A binder for this site on translation initiation factor 1A from a Candidatus Bathyarchaeota archaeon has to satisfy two kinds of chemistry at once. Leucine, valine and tyrosine side chains offer nonpolar surface on the target's strands, but acidic and basic groups lie close by, and burying these without a partner is costly. The starting design is a helical minibinder of 66 residues. All structures and effects on binding described here come from computation, and none from experiment.

Target sequence: MPKRRRKHEEKEINIEDGDLFGLILRLLGGSWIEVYCSDNKVRKVRIPRSKRSVRVHENDIIIIRPWYGIDEDRADLKDKLTPRNIRNLLQTEHREAIIKILTDELKEIYGIEE

Starting binder sequence: SDEEVVEALIEEIRAGEGEELKRAVQREAGFDVSVDNVPQVEALFRFHLRRVVRAYRRALEARRRQ

Each round applies one or more edits to the incumbent, the best design so far, and compares the variant with it. Edits always refer to the binder.

Round 1 makes R51D, which is predicted to impair binding. In the starting design, R51 of the binder's fourth helix hydrogen-bonds to the target's Y36 and to the backbone of its K100. Aspartate is much shorter and cannot donate these bonds, which may explain why the variant finds no dependable placement. The starting design remains the incumbent.

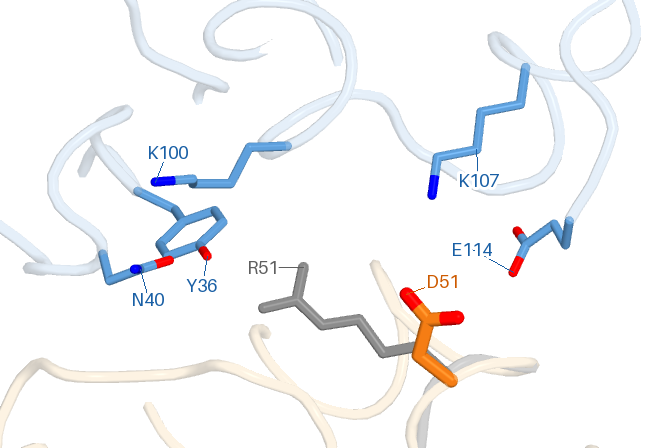
R51D, laid onto the earlier design's pose near target Y36, N40 and K100, with the old side chain gray, the new one orange and target residues blue. Dashes in these pictures mark polar contacts in a single prediction; a bond that most other predictions lack is treated as absent in the text.

In round 2, H48F is expected to enhance affinity greatly. The histidine, in the loop between the binder's third and fourth helices, rests on target Y36 and hydrogen-bonds to the backbone of I101. Phenylalanine gives up that bond but lies against the target's L23, Y36, I101, L102 and T103, suggesting that this largely nonpolar pocket suits a hydrocarbon ring. Binder F47 loses a backbone bond to target D104, while binder D32, A43 and L44 gain contact with target K41, L25 and V42, respectively. This variant becomes the incumbent.

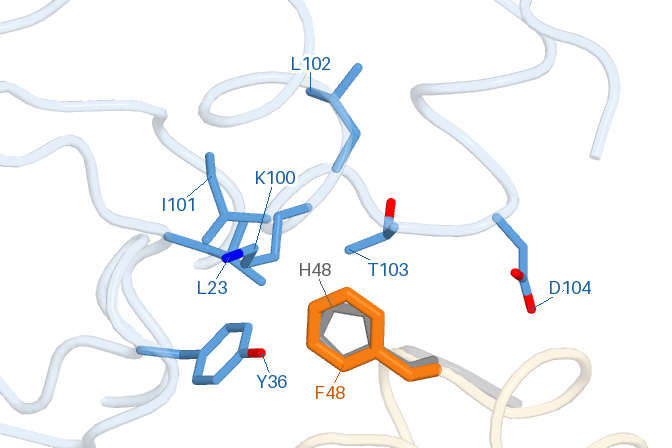
H48F among target L23, Y36, I101, L102 and T103.

L44Y and L49M, combined in round 3, score far below the incumbent. L44, on the binder's third helix, sits against target L25, Y36 and V42, whereas L49 only grazes target D104. The variant has no reliable bound arrangement. Tyrosine may be too bulky for the leucine's place, but the two edits cannot be judged separately, and neither is kept.

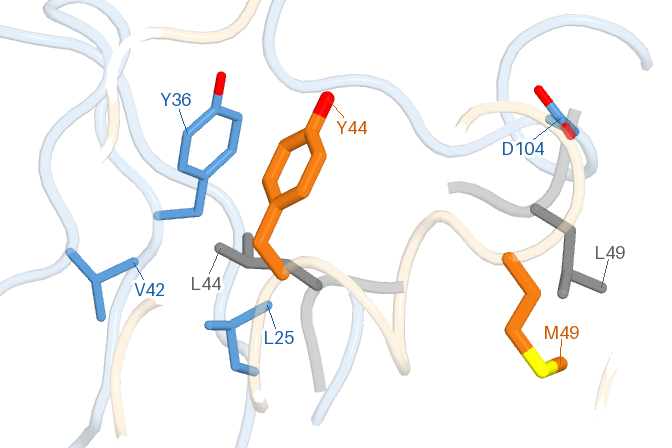
L44Y and L49M with target L25, Y36, V42 and D104.

Round 4 brings together F31M, F47L and F48H, and the result is computed to be highly unfavorable. Binder F31 had leaned on target Y36, F47 had covered target L23, L25, N59 and T103, and F48 had filled the adjoining pocket. With these rings replaced, no convincing complex emerges. Returning to histidine undoes the edit of round 2 and probably accounts for part of the loss. The incumbent stands.

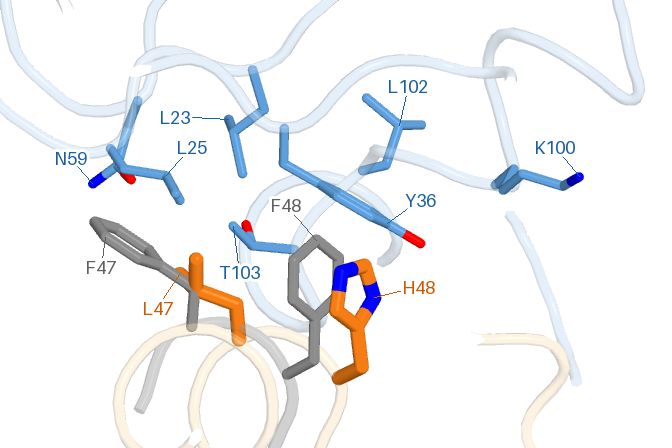
F48H and F47L near target L23, L25, Y36, N59 and T103.

The edits of round 5, A43L, F47A and L49G, are together predicted to improve binding. On the binder's third helix, position 43 exchanges contact with target L25 for contact with R26, whose long side chain offers a leucine some nonpolar surface. A47 only brushes target L23, T103 and D104, so the large ring is evidently dispensable in this combination. G49, at the start of the fourth helix, makes a backbone hydrogen bond to target D104, perhaps helped by the freedom of glycine. No edit can take the credit alone, and all three pass into the new incumbent.

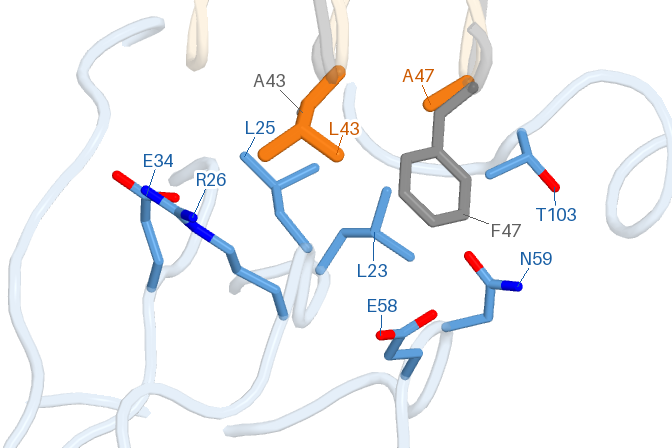
F47A and A43L beside target L23, L25, R26, N59 and T103.

For round 6 the edits are D32S, L43M and F48I, which are expected to reduce affinity sharply. Binder S32 keeps the backbone bond to target N40 but no longer nestles against N40 and K41. M43 reaches target L25 as well as R26, while binder L44 loses L25. I48 merely skims target L102 and D104, so a branched aliphatic side chain seems a poor substitute for the flat ring. The variant is set aside.

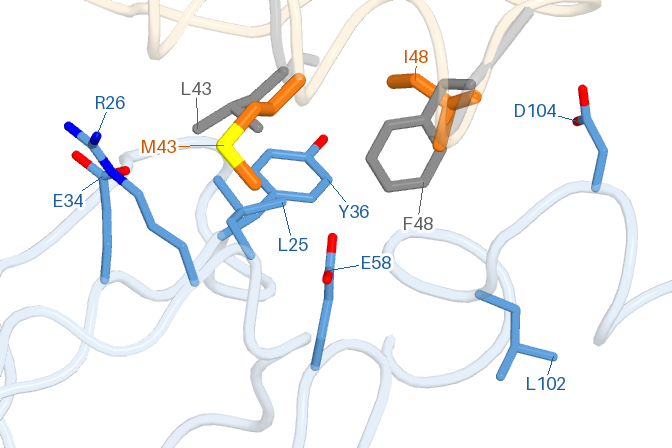
F48I and L43M with target L25, R26, Y36, L102 and D104.

Round 7 tests D32E, Q40K and G49A, a set predicted to be very damaging. Binder E32 still touches target N40 but loses the backbone bond to it. Binder K40 bonds to the backbone of target V42 in place of the glutamine's bond to E34. Binder A49 and R50 both lack the former backbone bonds to target D104, and binder R51 leaves target Y36 and lies near the like charge of K107. Although each edit is modest, the polar network appears to loosen across the site, and the incumbent is retained.

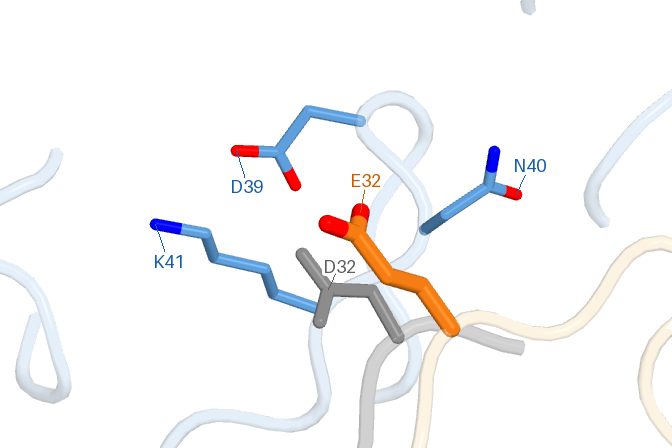
D32E beside target D39, N40 and K41.

With R51W in round 8, predicted binding is severely impaired. The incumbent's arginine hydrogen-bonds to the target's Y36, N40 and K100 backbone. Tryptophan has a single donor on a rigid ring and presumably cannot span these partners. The variant lacks a well-defined pose and is dropped.

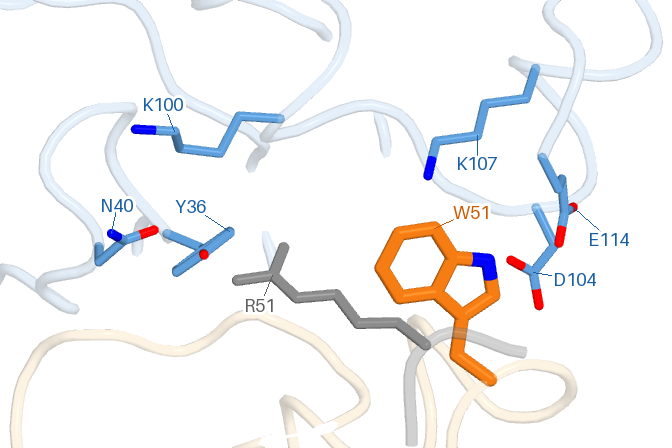
R51W near target Y36, N40, K100 and K107.

R51F, in round 9, also scores far below the incumbent and is discarded. Phenylalanine has no side-chain donor and makes no lasting contact with the target. Taken with aspartate and tryptophan, it suggests that binder position 51 depends on arginine's combination of reach and hydrogen-bond donors.

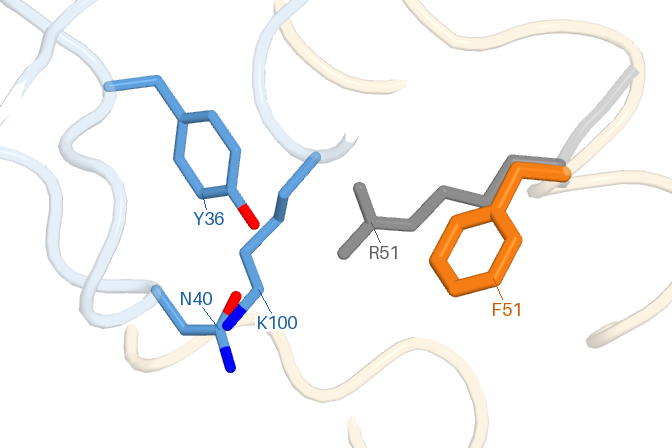
R51F with target Y36, N40 and K100.

Round 10 introduces F48E, which is computed to be strongly unfavorable. The edit removes the ring from among target L23, Y36 and I101 and offers a carboxylate instead. Stripping water from a charge in such surroundings is expensive, a likely reason that no credible pose is found. F48 stays.

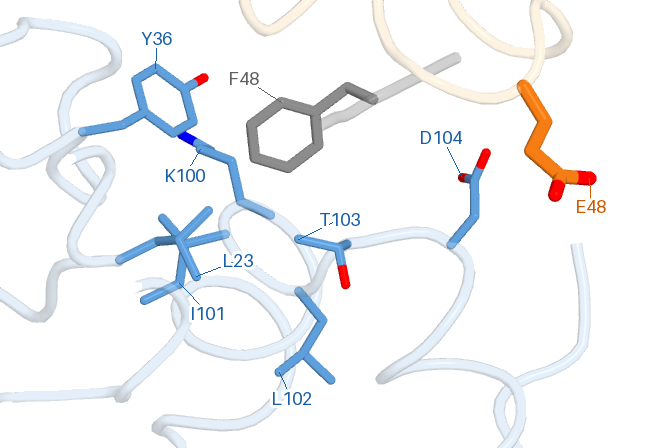
F48E, laid onto the earlier design's pose, among target L23, Y36, I101, L102 and T103.

In round 11, L44I, A47Y and F48K are expected to lower affinity substantially. They alter the leucine lying on target L25, Y36 and V42, enlarge the alanine beside target T103, and put a positive charge where the ring was. The variant's placement is uncertain. The lysine may pay a burial cost like that inferred for glutamate, though its companions could contribute, and none is adopted.

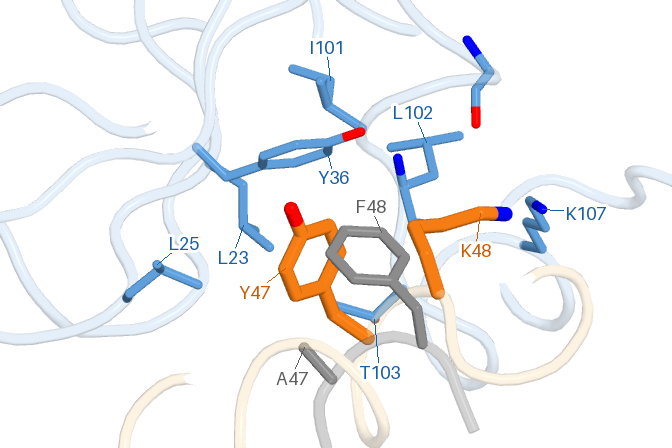
F48K and A47Y, laid onto the earlier design's pose, near target L23, L25, Y36 and T103.

E7D, the edit of round 12, is predicted to be tolerated, with essentially no change in binding. Neither acid at this position in the binder's first helix has a persistent target contact, and the charge is conserved. The incumbent keeps E7.

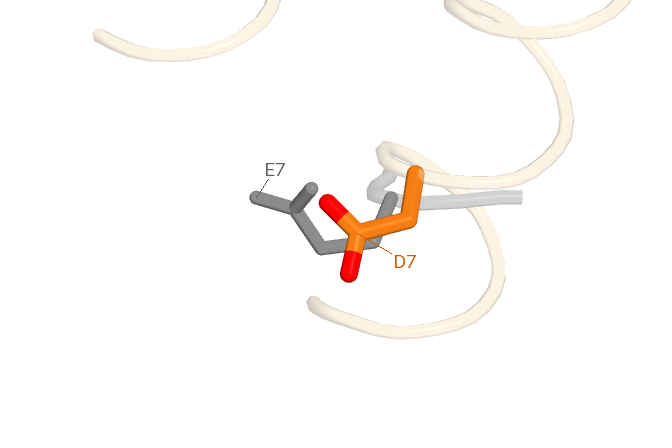
E7D, with no target residue close enough to be drawn.

Round 13 makes F31V, and the modelled affinity falls steeply. In the binder's loop after the second helix, valine scarcely reaches the target Y36 on which phenylalanine rested. Binder G30 gains a backbone bond to Y36, but D32 loses its hold on target N40 and K41, and R51 comes close to target K107. The ring therefore seems to position the loop as well as supplying a contact, and it is retained.

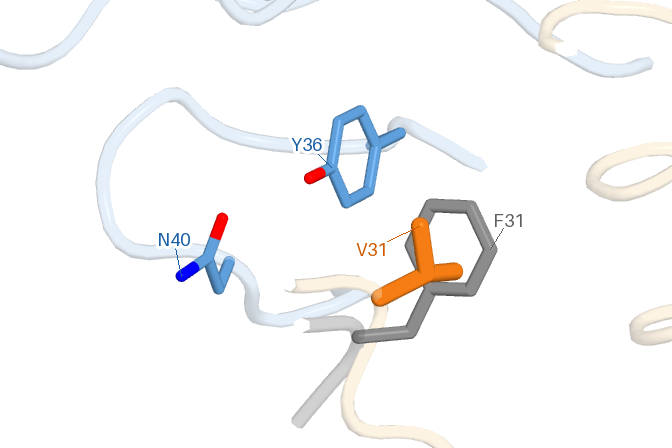
F31V next to target Y36 and N40.

V33A, A47S and F48L make up round 14 and are predicted to impair binding markedly. Binder A33 loses the valine's contact with target V42, which binder V35 now touches, and S47 makes only glancing contacts. L48 retains target Y36 but not the rest of the pocket. As with isoleucine, nonpolar character alone appears insufficient at position 48, although neither replacement is tested singly. The incumbent is unchanged.

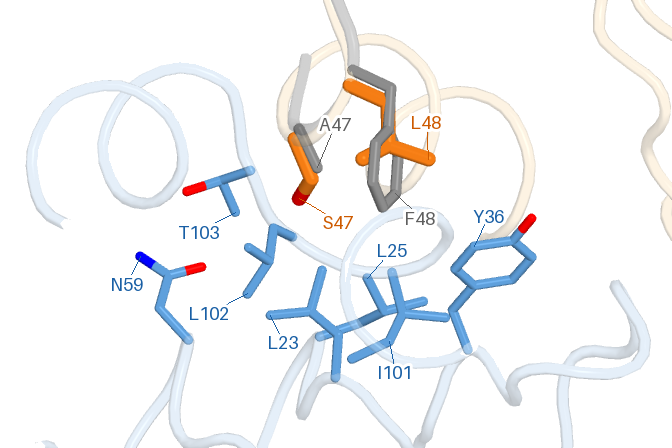
F48L and A47S near target L23, Y36, I101, L102 and T103.

Round 15 pairs I13L with Q26L and scores far above the incumbent. These positions, in the binder's first and second helices, have no steady contact with the target before or after editing. A salt bridge appears between binder D32 and target K41, but the contacts do not explain how the edits produce so large a gain. Leucine favors helices and might steady the fold that presents this loop, though that is conjecture. Both edits are carried forward.

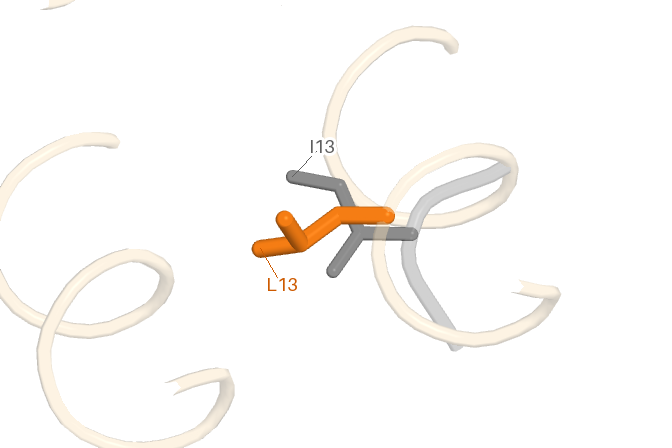
I13L, with no target residue near enough to be drawn.

In round 16, A47H and G49I are computed to be very unfavorable. In the new incumbent, binder A47 and G49 both hydrogen-bond through their backbones to target D104. Larger side chains may obstruct this close approach, especially a branched one in place of glycine, and no trustworthy pose remains. Since position 47 once accommodated phenylalanine, size there is unlikely to be the whole explanation. The pair is rejected.

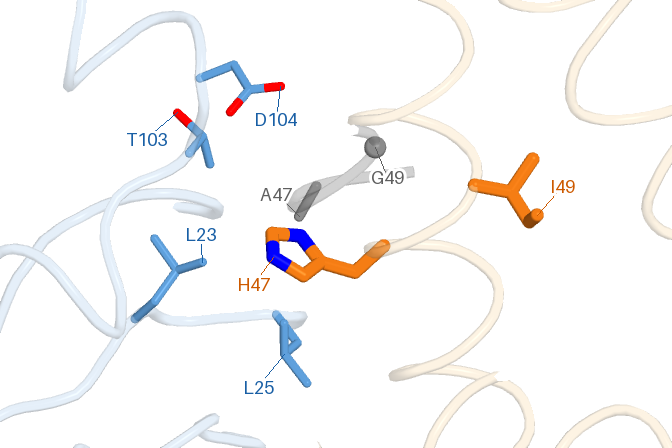
A47H and G49I with target L23, L25, T103 and D104.

Round 17 combines F31V, P39D and L43W, which are expected to weaken binding considerably. Binder W43 leaves target R26 to lie on L23, L25 and N59 and bonds to the L25 backbone, while D39, like the proline, hardly touches R26. V31 does contact target Y36 here, yet binder D32 again loses its packing on target N40 and K41, along with the salt bridge. The resemblance to round 13 points toward F31V, for which the tryptophan's new contacts apparently do not compensate. The incumbent holds.

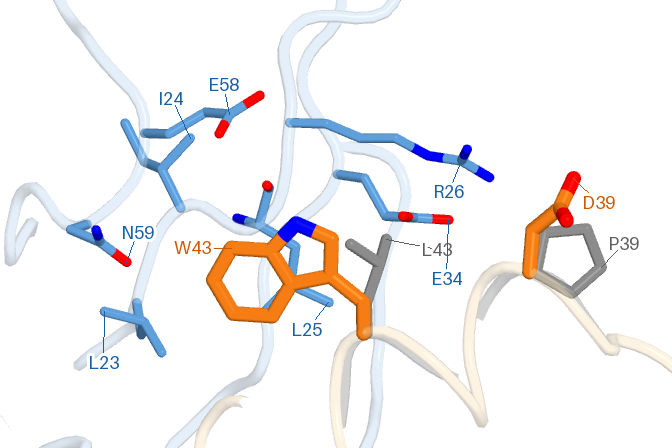
L43W and P39D near target L23, L25, R26 and N59.

V33P, L43I and R50A, in round 18, are predicted to do serious damage to binding. Binder P33 loses target V42, and the salt bridge from binder D32 to target K41 disappears, while I43 touches both target L25 and R26. A50 preserves the backbone bond to target D104 but gives up the arginine's packing on D104 and its salt bridge to E108. Losses at both the loop and the fourth helix plausibly contribute, and the edits are not kept.

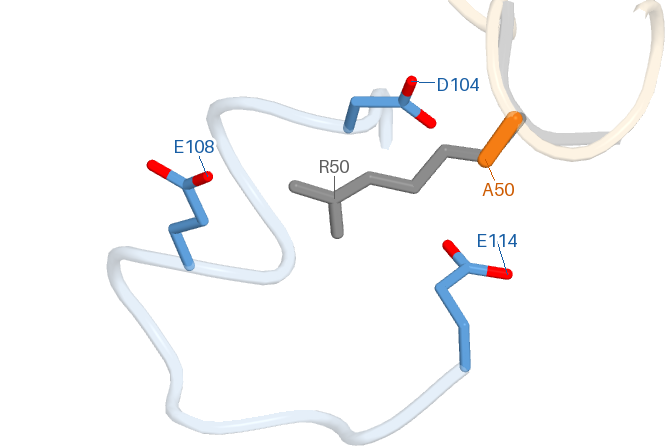
R50A facing target D104, E108 and E114.

Round 19 applies D32V, L44A and R50H, and the variant scores far below the incumbent. The edits remove the binder's charged partners for target K41 and E108 and shorten the side chain lying on target L25, Y36 and V42. No secure pose is obtained, so the loss cannot be apportioned, and the incumbent remains.

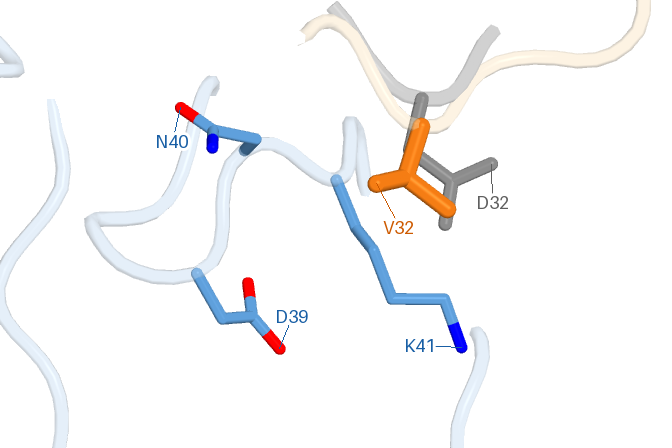
D32V beside target D39, N40 and K41.

The best design overall is the one from round 15, carrying I13L, Q26L, A43L, F47A, H48F and L49G. It is predicted to bind far better than the starting design, and its interface is modelled with confidence.

Final binder sequence: SDEEVVEALIEELRAGEGEELKRAVLREAGFDVSVDNVPQVELLFRAFGRRVVRAYRRALEARRRQ

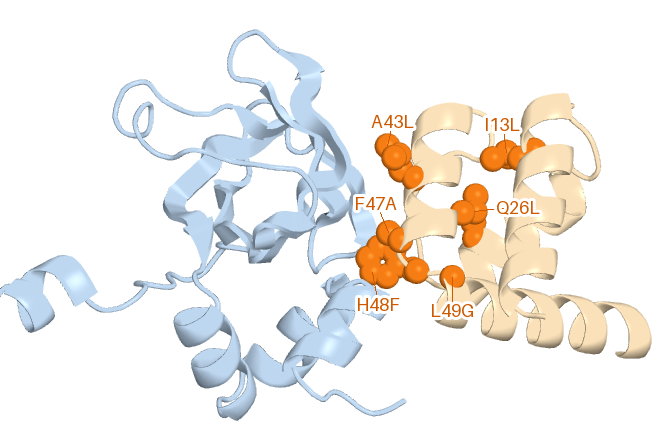
The whole final complex, with the target pale blue, the binder pale orange and the side chains that differ from the start as orange spheres.

The predictions favor a nonpolar center flanked by well-placed polar groups, and single edits support three binder positions most directly. Position 48 calls for phenylalanine in the pocket formed by target L23, Y36, I101, L102 and T103, with designs bearing histidine, a charge or an aliphatic side chain there all faring worse. Position 51 calls for arginine, donating hydrogen bonds to target Y36 and the K100 backbone, and neither aspartate nor the large aromatics replace it. Position 31 favors phenylalanine over valine against target Y36.

The remaining preferences rest on combined edits and modelled contacts, and are less certain. They include leucines at binder positions 43 and 44 and valine at 33 to cover the target's strands, glutamine at 40 for target E34, and alanine at 47 and glycine at 49, whose backbones meet target D104. Around the edge, the favored design pairs binder D32 with target K41, and binder R50 and R54 with target E108 and E114. Away from the interface, the predictions also favor the leucine pair at binder positions 13 and 26. They argue against burying a charge in the central pocket, crowding the backbone near target D104, or loosening the binder loop that lies along target N40 and K41.